# Reshaping an antibody Fv against a Phyllobacterium cytoplasmic protein

An asparagine, hydrogen-bonded by both antibody chains, stood out in the mostly helical site on the target, a cytoplasmic protein from Phyllobacterium. Every structure and every effect on binding described here came from computation, not from experiment.

Target sequence: MSMNEWKKERGAFLAAKSVREGEARQRLALQIFCNVDLDELLVQDEASRIHMCRRLTRLMERERLKGTNGHWSYDLNRHIGLKQALDALLARAKPRRVI

Starting Fv: VH: QVQLQQSGAELVRPGTSVKVSCKASGYTSTFPPIEWIKQRPGQGLEWIGVISADFGMANYNEKFRVKATLTADKSSSTAYMQLSSLTSDDSAVYFCARYGFDYWGQGTLVTVSA VL: DIVMTQAAPSVPVTPGESVSISCRSSKSLISVFGFNDLFWFLQRPGQSPQVLIYRASKRISGVPDRFSGSGSGTAFTLRISRVEAEDVGVYYCMQNLGVPYTFGSGTRLEIK

Predicted starting complex, target first:
């Protein structure tokens, strides 16, 4: 095994580890701010995932409007958490194919 | 792993301003929202606010809306807190923490000598 | 603002014994998701706070299972079983139900 092959293999390993650690931290924030367990939700049926997407969308839009209107109860952390949860759920759900 | 490194201790006079920095480092591709927390010597904790460079927004505890200004530089992954019109009540350790509160900076001691 | 009250400023404990630390909120902390938006932090001498518990009862990864959180609504408890010397410090509760986030005044755990 050449030194260049070893360095390339190590680089790929470290990059994959870094991605997994970032995903774990994002999942904790989702649990804290909006009670989303992505792993649990992704094993449920499509109807359950669609329901959660709709709920997150309504909650996010409500928080966004508070921010837009300068409402005293606006919570930026909640707004970010809702957006991140929705984005993560949509990114993992495959779009339905239209034949 | 994310690490938050804060700027060093500050000794300043009343009526001046000070700017504390909090640099995020590690593997993250996204600069996280940064929370700021005040701790007066021998006393409890007060949430100051949060800054998100990605959202381009900050959210403040109303108590600190005039005292503190939160900014961030996405390119350097650094958040800043400027404290204005300093008084002895502003003497404290100031912490930054990332969104979710699971990682904290080491704290920056600000001493306002009257 | 939601007021967080930790009635005991300090609690003495003999190593190996259990202790409970109380926290009360001026308002129910149950969120729209049905969970309690409450953290517990430990600040050891000379260190930054570290999170132990989120959502009143969920341990952060790496926190020993002798730390447990319980309670709901307006009354919460952190229980520390078999207290060790490394558990010395100040324990804070914090609510994140609404802005501004607010902390309790802290409870110092002291050996003896």
């Amino acid at each position: 095994m050449s030194m260049n092959e070893w360095k390339k293999e190590r680089g790929a390993f470290l990059a994959a580890k870094s991605v997994r650690e970032g995903e774990a931290r994002q999942r904790l924030a989702l649990q804290i701010f909006c009670n989303v367990d992505l792993d649990e939700l992704l094993v449920q049926d499509e109807a359950s995932r669609i329901h959660m997407c709709r709920r997150l969308t309504r909650l996010m839009e409500r928080e966004r409007l508070k921010g837009t209107n300068g409402h005293w109860s606006y919570d930026l952390n909640r707004h970010i958490g809702l957006k991140q949860a929705l984005d993560a759920l949509l990114a993992r759900a495959k779009p339905r194919r239209v034949i | 792993q994310v690490q938050l490194q804060q700027s060093g201790a500050e000794l300043v006079r009343p009526g001046t301003s000070v700017k504390v920095s909090c640099k995020a480092s590690g593997y993250t591709s996204t600069f996280p929202p940064i929370e700021w927390i005040k701790q007066r010597p021998g006393q409890g904790l007060e949430w100051i606010g949060v800054i998100s460079a990605d959202f381009g927004m900050a959210n403040y505890n109303e108590k600190f809306r005039v005292k503190a200004t939160l900014t961030a530089d996405k390119s350097s992954s650094t958040a800043y807190m400027q404290l204005s019109s300093l008084t002895s009540d502003d003497s404290a350790v100031y912490f930054c923490a990332r969104y979710g509160f699971d990682y904290w900076g080491q704290g920056t001691l600000v001493t306002v000598s009257a | 603002d939601i007021v967080m009250t930790q009635a005991a400023p300090s609690v003495p404990v003999t190593p190996g014994e259990s202790v409970s630390i109380s926290c009360r909120s001026s308002k129910s902390l149950i969120s729209v998701f049905g969970f309690n938006d409450l953290f517990w932090f430990l600040q050891r001498p000379g260190q930054s706070p570290q999170v132990l518990i989120y959502r009143a009862s969920k341990r952060i990864s790496g926190v020993p299972d002798r730390f447990s959180g319980s309670g709901s609504g307006t009354a919460f408890t952190l229980r520390i079983s078999r207290v060790e010397a490394e558990d010395v410090g100040v324990y804070y509760c914090m609510q994140n139900l609404g802005v501004p986030y607010t902390f309790g005044s802290g409870t110092r755990l002291e050996i003896k």

HC and LC mark the binder's heavy and light chains, numbered sequentially along each chain. At the start, that asparagine, target Asn77, bonded to HC Glu35, HC Tyr99 and LC Tyr101.

## Step 1

Provided LC p.Phe33Trp + LC p.Lys58Arg were present, the binder's hold was predicted to tighten, and this variant became the incumbent. In CDR-L1, LC Phe33 had rested against target Cys34, Asn35, Arg55, Leu56, Leu59 and Leu82. The larger tryptophan traded Leu82 for Met52 and hydrogen-bonded to the Cys34 backbone. LC Arg58 only grazed target Gln31, but neither replacement could be credited alone.

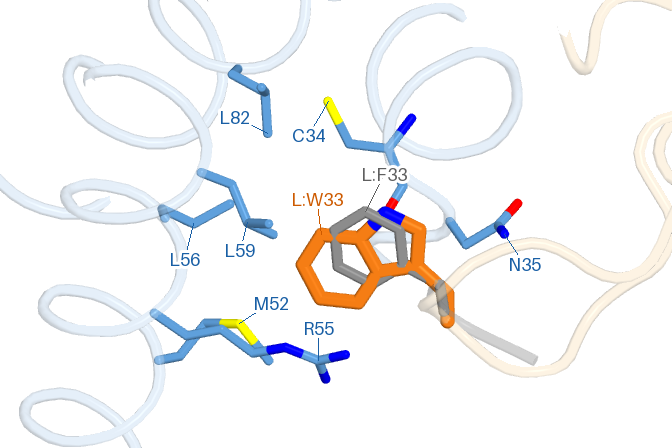
LC p.Phe33Trp is shown with the old side chain gray, the new one orange, and target residues including Cys34, Met52 and Leu82 blue. In every panel, a dashed line is a polar contact in that particular model; only those that persist from model to model count as bonds in the text.

## Step 2

If HC p.Asn59Tyr + HC p.Tyr99Val were made, predicted binding was far poorer, so the incumbent stayed. HC Tyr99 had packed against target Ala29, Phe33 and Ile80 and bonded to the Asn77 and Gly81 backbone, while HC Asn59 had bonded to the target Leu76 backbone. Valine lacks tyrosine's reach and hydroxyl, but the variant could not be placed reliably, and either replacement may have been responsible.

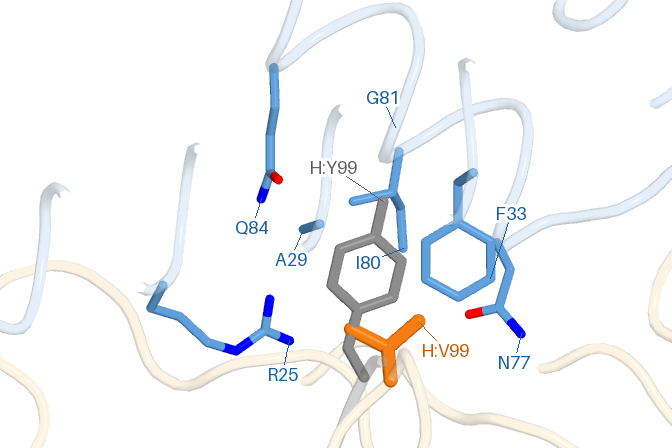
HC p.Tyr99Val is laid onto the earlier pose beside target Phe33, Asn77 and Ile80.

## Step 3

For HC p.Asn59Asp, the computed binding verdict was strongly unfavorable, and the replacement was dropped. This CDR-H2 residue kept its packing and backbone hydrogen bond with target Leu76, but now placed a negative charge near target Asp75. The pose shifted, and LC Ser31 lost its bond to target Asn35. Since asparagine and aspartate are nearly the same shape, repulsion was the likely cause.

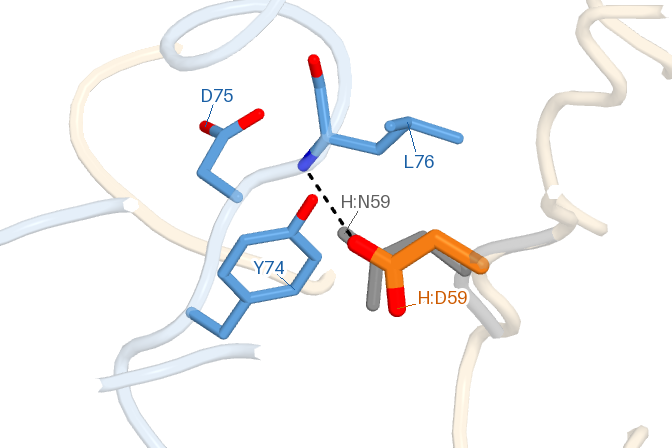
HC p.Asn59Asp appears with target Tyr74, Asp75 and Leu76.

## Step 4

With LC p.Phe35Val, the modelled complex seemed about as tightly bound, and the incumbent remained. Valine leaned on target Asn35 as phenylalanine had, suggesting that this CDR-L1 position needed no ring. HC Tyr103 gained a hydrogen bond to target Arg25, while LC Ser31 and LC Trp33 lost theirs to target Asn35 and Cys34.

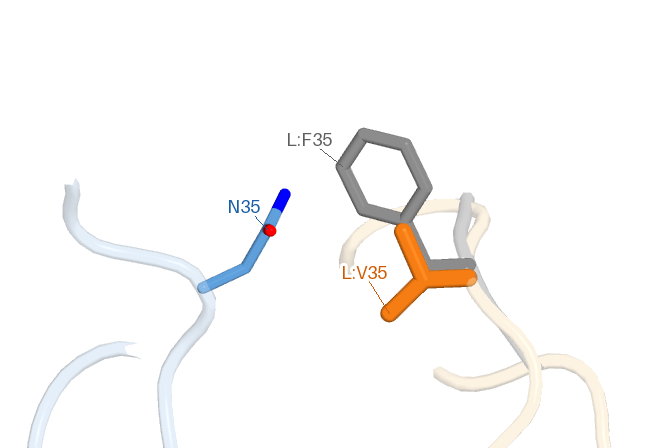
LC p.Phe35Val is drawn beside target Asn35.

## Step 5

Once HC p.Thr28Gly was introduced, binding was expected to stay level with the incumbent, which was retained. The CDR-H1 threonine had packed against target Ser18, whereas glycine only brushed Ser18 and Arg25. LC Ser31 again lost its bond to target Asn35, so neither that bond nor the threonine's packing appeared essential.

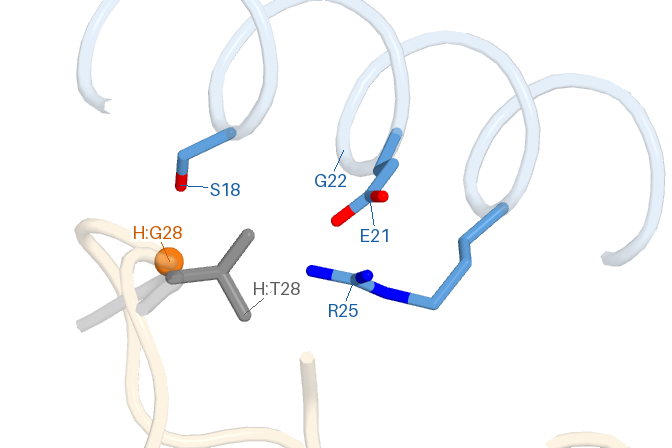
HC p.Thr28Gly is shown near target Ser18, Glu21 and Arg25.

## Step 6

Carrying HC p.Tyr27Met + LC p.Val32Leu, the Fv was predicted to bind less readily, and the pair was discarded. HC position 27 had no consistent target contact before or after. LC position 32 kept its hydrogen bond to target Arg55, made through the binder's main chain. These contacts did not explain the decline.

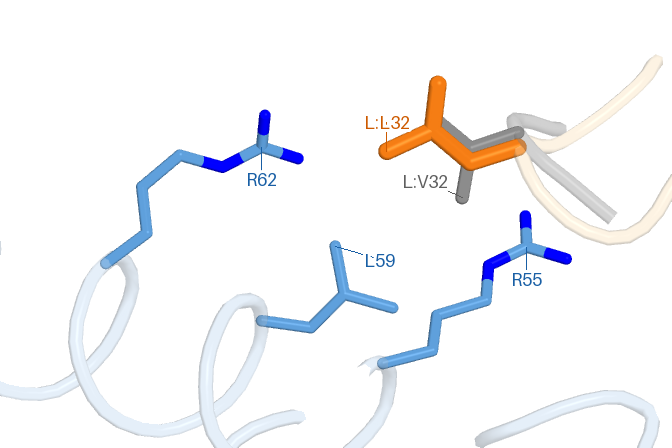
LC p.Val32Leu appears with target Arg55, Leu59 and Arg62.

## Step 7

When HC p.Asp102Asn + LC p.Tyr101His were present, the predicted hold loosened greatly, leaving the incumbent in place. LC Tyr101 in CDR-L3 had hydrogen-bonded to target Asp75 and Asn77 and touched Phe33, while HC Asp102 had lain against target Leu28. The shorter histidine might not have spanned those bonds, but no dependable pose emerged, and the loss of the HC charge could also have mattered.

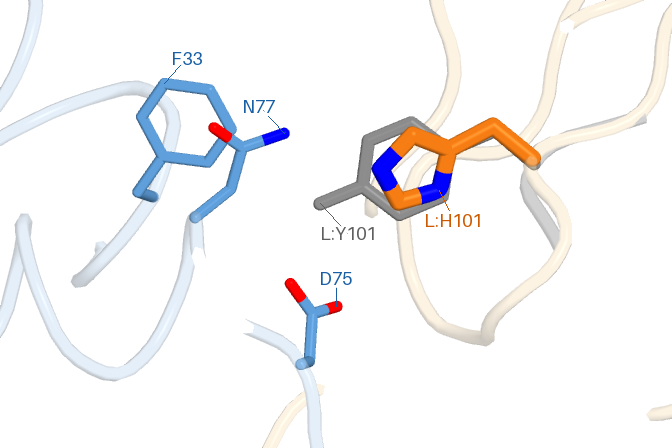
LC p.Tyr101His is overlaid on the earlier pose with target Phe33, Asp75 and Asn77.

## Step 8

If HC p.Arg98Tyr + LC p.Leu97Glu were made, binding was expected to be comparable, and neither was kept. Tyrosine preserved the packing against target Arg25 while removing a nearby positive charge. LC Glu97 kept leucine's main-chain bond to target Arg78 but formed no salt bridge. Charges that looked better matched thus brought no evident benefit.

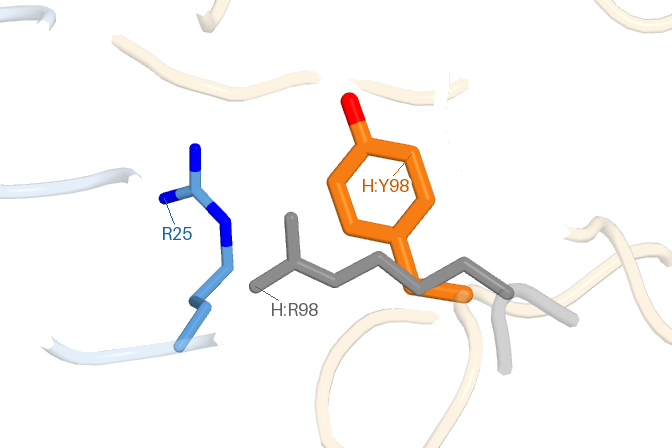
HC p.Arg98Tyr is drawn beside target Arg25.

## Step 9

For LC p.Phe35Thr, the computed binding verdict was favorable, giving a new incumbent. Threonine scarcely reached target Asn35, which phenylalanine had packed against, and LC Ser31 lost its bond to that residue. No new contact accounted for the gain. Because the similarly sized valine had been neutral, threonine's hydroxyl may have better suited this polar neighborhood.

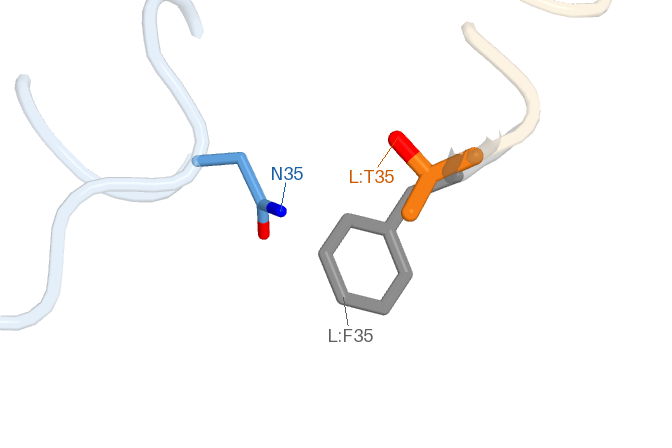
LC p.Phe35Thr is shown with target Asn35.

## Step 10

With HC p.Gly100Thr + LC p.Asn96His, the modelled complex seemed more tightly bound, and both were carried forward. Where glycine had only skimmed the target, the CDR-H3 threonine packed against target Ala29 and Ile32, plausibly filling a small hydrophobic gap. LC position 96 remained at the fringe, though its share was unknown. HC Tyr99 gained a hydrogen bond to target Gln84, giving up its Ile80 packing and its bonds to the Asn77 and Gly81 backbone. LC Trp33 gained a bond to the target Phe33 backbone.

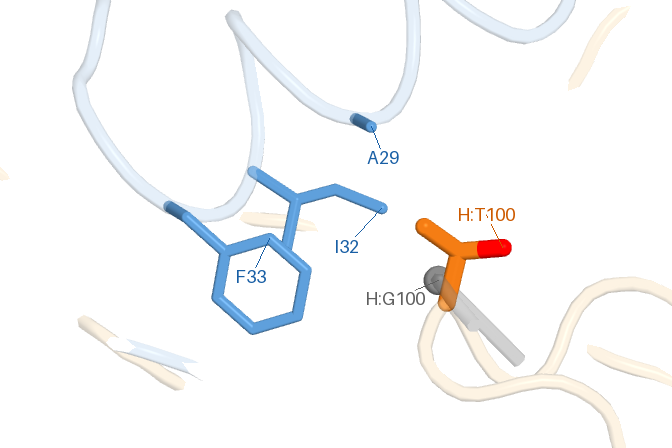
HC p.Gly100Thr appears with target Ala29, Ile32 and Phe33.

## Step 11

Once HC p.Ala58Phe + HC p.Thr100Ile were introduced, binding was expected to decrease relative to the incumbent, which stood. Isoleucine added target Arg25, Leu28 and Phe33 to threonine's contacts, while HC Phe58 only brushed target Tyr74 and Leu76. However, HC Asp102 came away from target Leu28, and HC Val50 from target Asn77. Extra bulk at either position may have displaced useful neighbors.

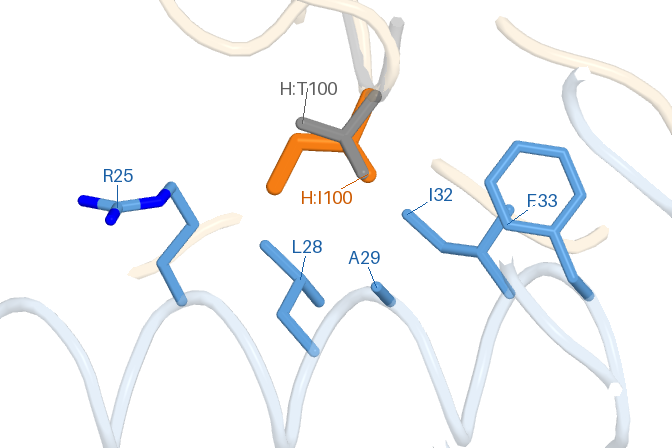
HC p.Thr100Ile is drawn among target Arg25, Leu28, Ala29, Ile32 and Phe33.

## Step 12

Bearing HC p.Phe31Leu + HC p.Phe55Tyr, the Fv was predicted to bind less readily, and both were set aside. In CDR-H2, HC Phe55 had contacted target Leu76, His79, Ile80 and Lys83, and tyrosine retained only Ile80 and Lys83. Its hydroxyl may have fitted this partly hydrophobic patch poorly. HC position 31 made no lasting contact in either form, though an indirect effect remained possible.

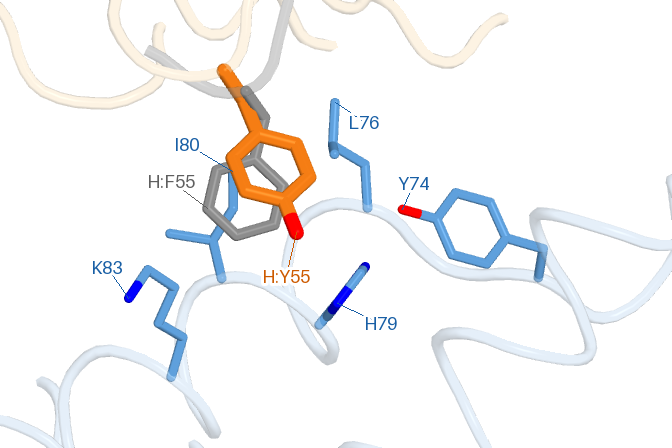
HC p.Phe55Tyr is shown with target Leu76, His79, Ile80 and Lys83.

## Step 13

Provided LC p.Ser31Asp + LC p.Leu97Arg were present, the predicted hold tightened, and the variant became the incumbent. Local contacts did not explain this: LC position 31 had no steady partner before or after, and LC Arg97 kept the main-chain bond to target Arg78 while bringing like charges together. Distant gains may have helped, as HC Tyr27 settled against target Leu14 and Lys17, and HC Thr30 bonded to target Arg25.

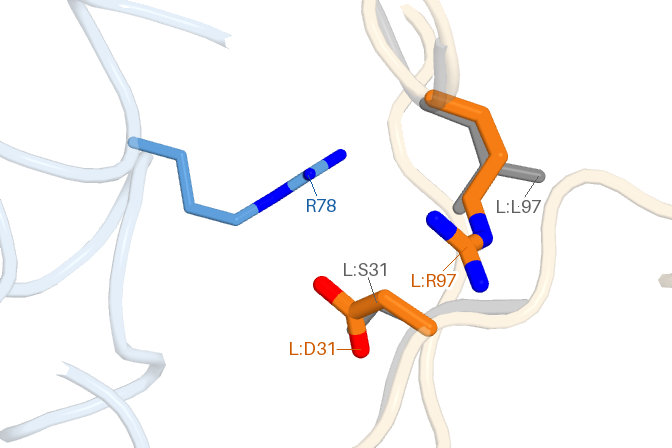
LC p.Ser31Asp + LC p.Leu97Arg appear with target Arg78.

## Step 14

If HC p.Ser29Ala + HC p.Ala58Gly were made, predicted binding was comparable, so the incumbent was unchanged. HC position 29 lost its main-chain hydrogen bond to target Ser18, and HC position 58 still just grazed target Leu76. Both contacts appeared to contribute little.

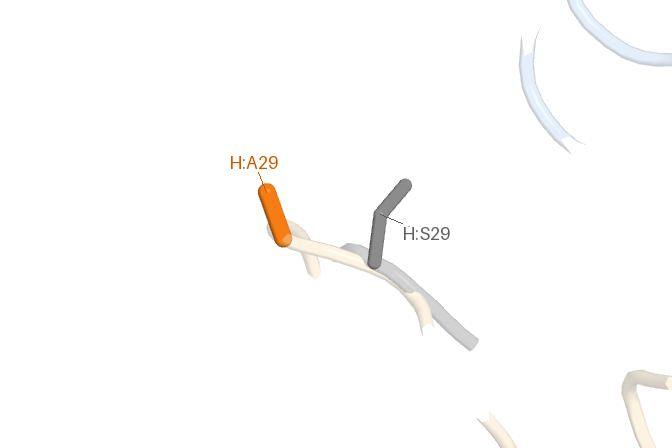
HC p.Ser29Ala is shown with the old binder laid onto the new pose and no target residue close enough to draw.

## Step 15

For HC p.Arg98Trp + LC p.Thr35His, the computed binding verdict was unfavorable, and neither was adopted. By now HC Arg98 formed a salt bridge with target Glu21, which tryptophan forfeited while still packing against Arg25. LC His35 restored packing against target Asn35, but HC Tyr27 lost contacts with target Leu14, Lys17 and Ser18. Those HC losses, or renewed bulk at LC position 35, could have caused the decline.

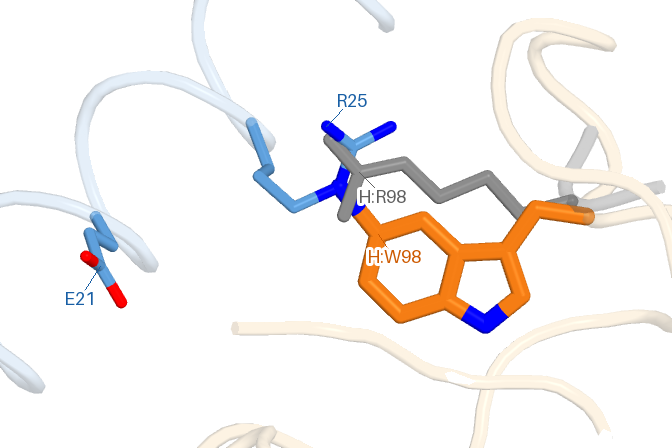
HC p.Arg98Trp is drawn beside target Glu21 and Arg25.

## Step 16

With HC p.Pro33Ala + LC p.Trp33Phe, the modelled complex seemed about as tightly bound, and the incumbent was kept. Alanine gave up most of proline's contact with target Ile80, which HC Tyr99 now reached. The LC phenylalanine exchanged target Met52 for Leu82 and lost the bond to the target Phe33 backbone, while its own backbone bonded to target Asn35. Either aromatic residue therefore seemed workable in this setting.

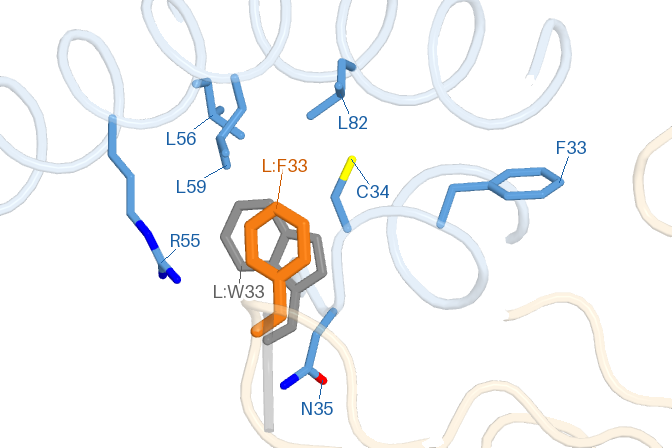
LC p.Trp33Phe appears with target residues including Phe33, Asn35, Leu56 and Leu82.

## The resulting design

The overall best design came from step 13 and was predicted to bind far better than the starting Fv. It carried HC p.Gly100Thr and, on the LC, p.Ser31Asp + p.Phe33Trp + p.Phe35Thr + p.Lys58Arg + p.Asn96His + p.Leu97Arg.

Final Fv: VH: QVQLQQSGAELVRPGTSVKVSCKASGYTSTFPPIEWIKQRPGQGLEWIGVISADFGMANYNEKFRVKATLTADKSSSTAYMQLSSLTSDDSAVYFCARYTFDYWGQGTLVTVSA VL: DIVMTQAAPSVPVTPGESVSISCRSSKSLIDVWGTNDLFWFLQRPGQSPQVLIYRASRRISGVPDRFSGSGSGTAFTLRISRVEAEDVGVYYCMQHRGVPYTFGSGTRLEIK

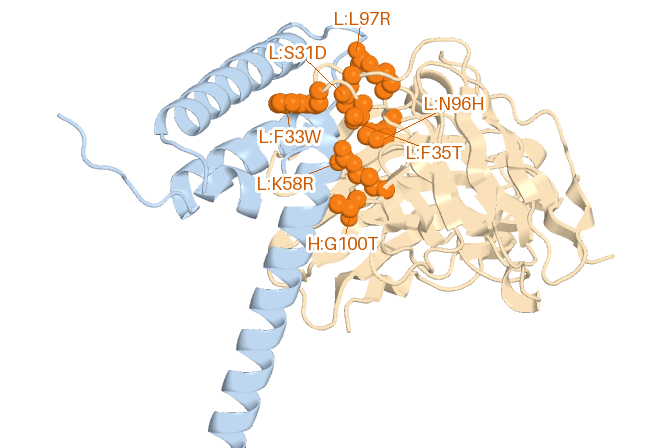
The whole final complex shows the target in pale blue, the binder in pale orange, and side chains that differ from the start as orange spheres.

## What the target wanted from a binder

The predictions favored preserving the polar network around target Asp75, Leu76 and Asn77, supplied by HC Glu35, HC Asn59 and LC Tyr101. They also favored aromatic packing: HC Phe55 against target Leu76 and Ile80, HC Tyr99 against target Ala29 and Phe33, and tryptophan or phenylalanine at LC position 33 against target Arg55, Leu56 and Leu59. Threonine suited LC position 35 beside target Asn35 and, together with LC His96, HC position 100 beside target Ala29 and Ile32. LC Asp31 and LC Arg97 were favored as a pair, for no clear local reason.

The clearest thing to avoid was a negative charge at HC position 59, near target Asp75. Less certainly, because the evidence came from paired replacements, the predictions disfavored shortening HC Tyr99 or LC Tyr101, adding a hydroxyl to HC Phe55, and adding bulk at HC position 100 or LC positions 32 and 35.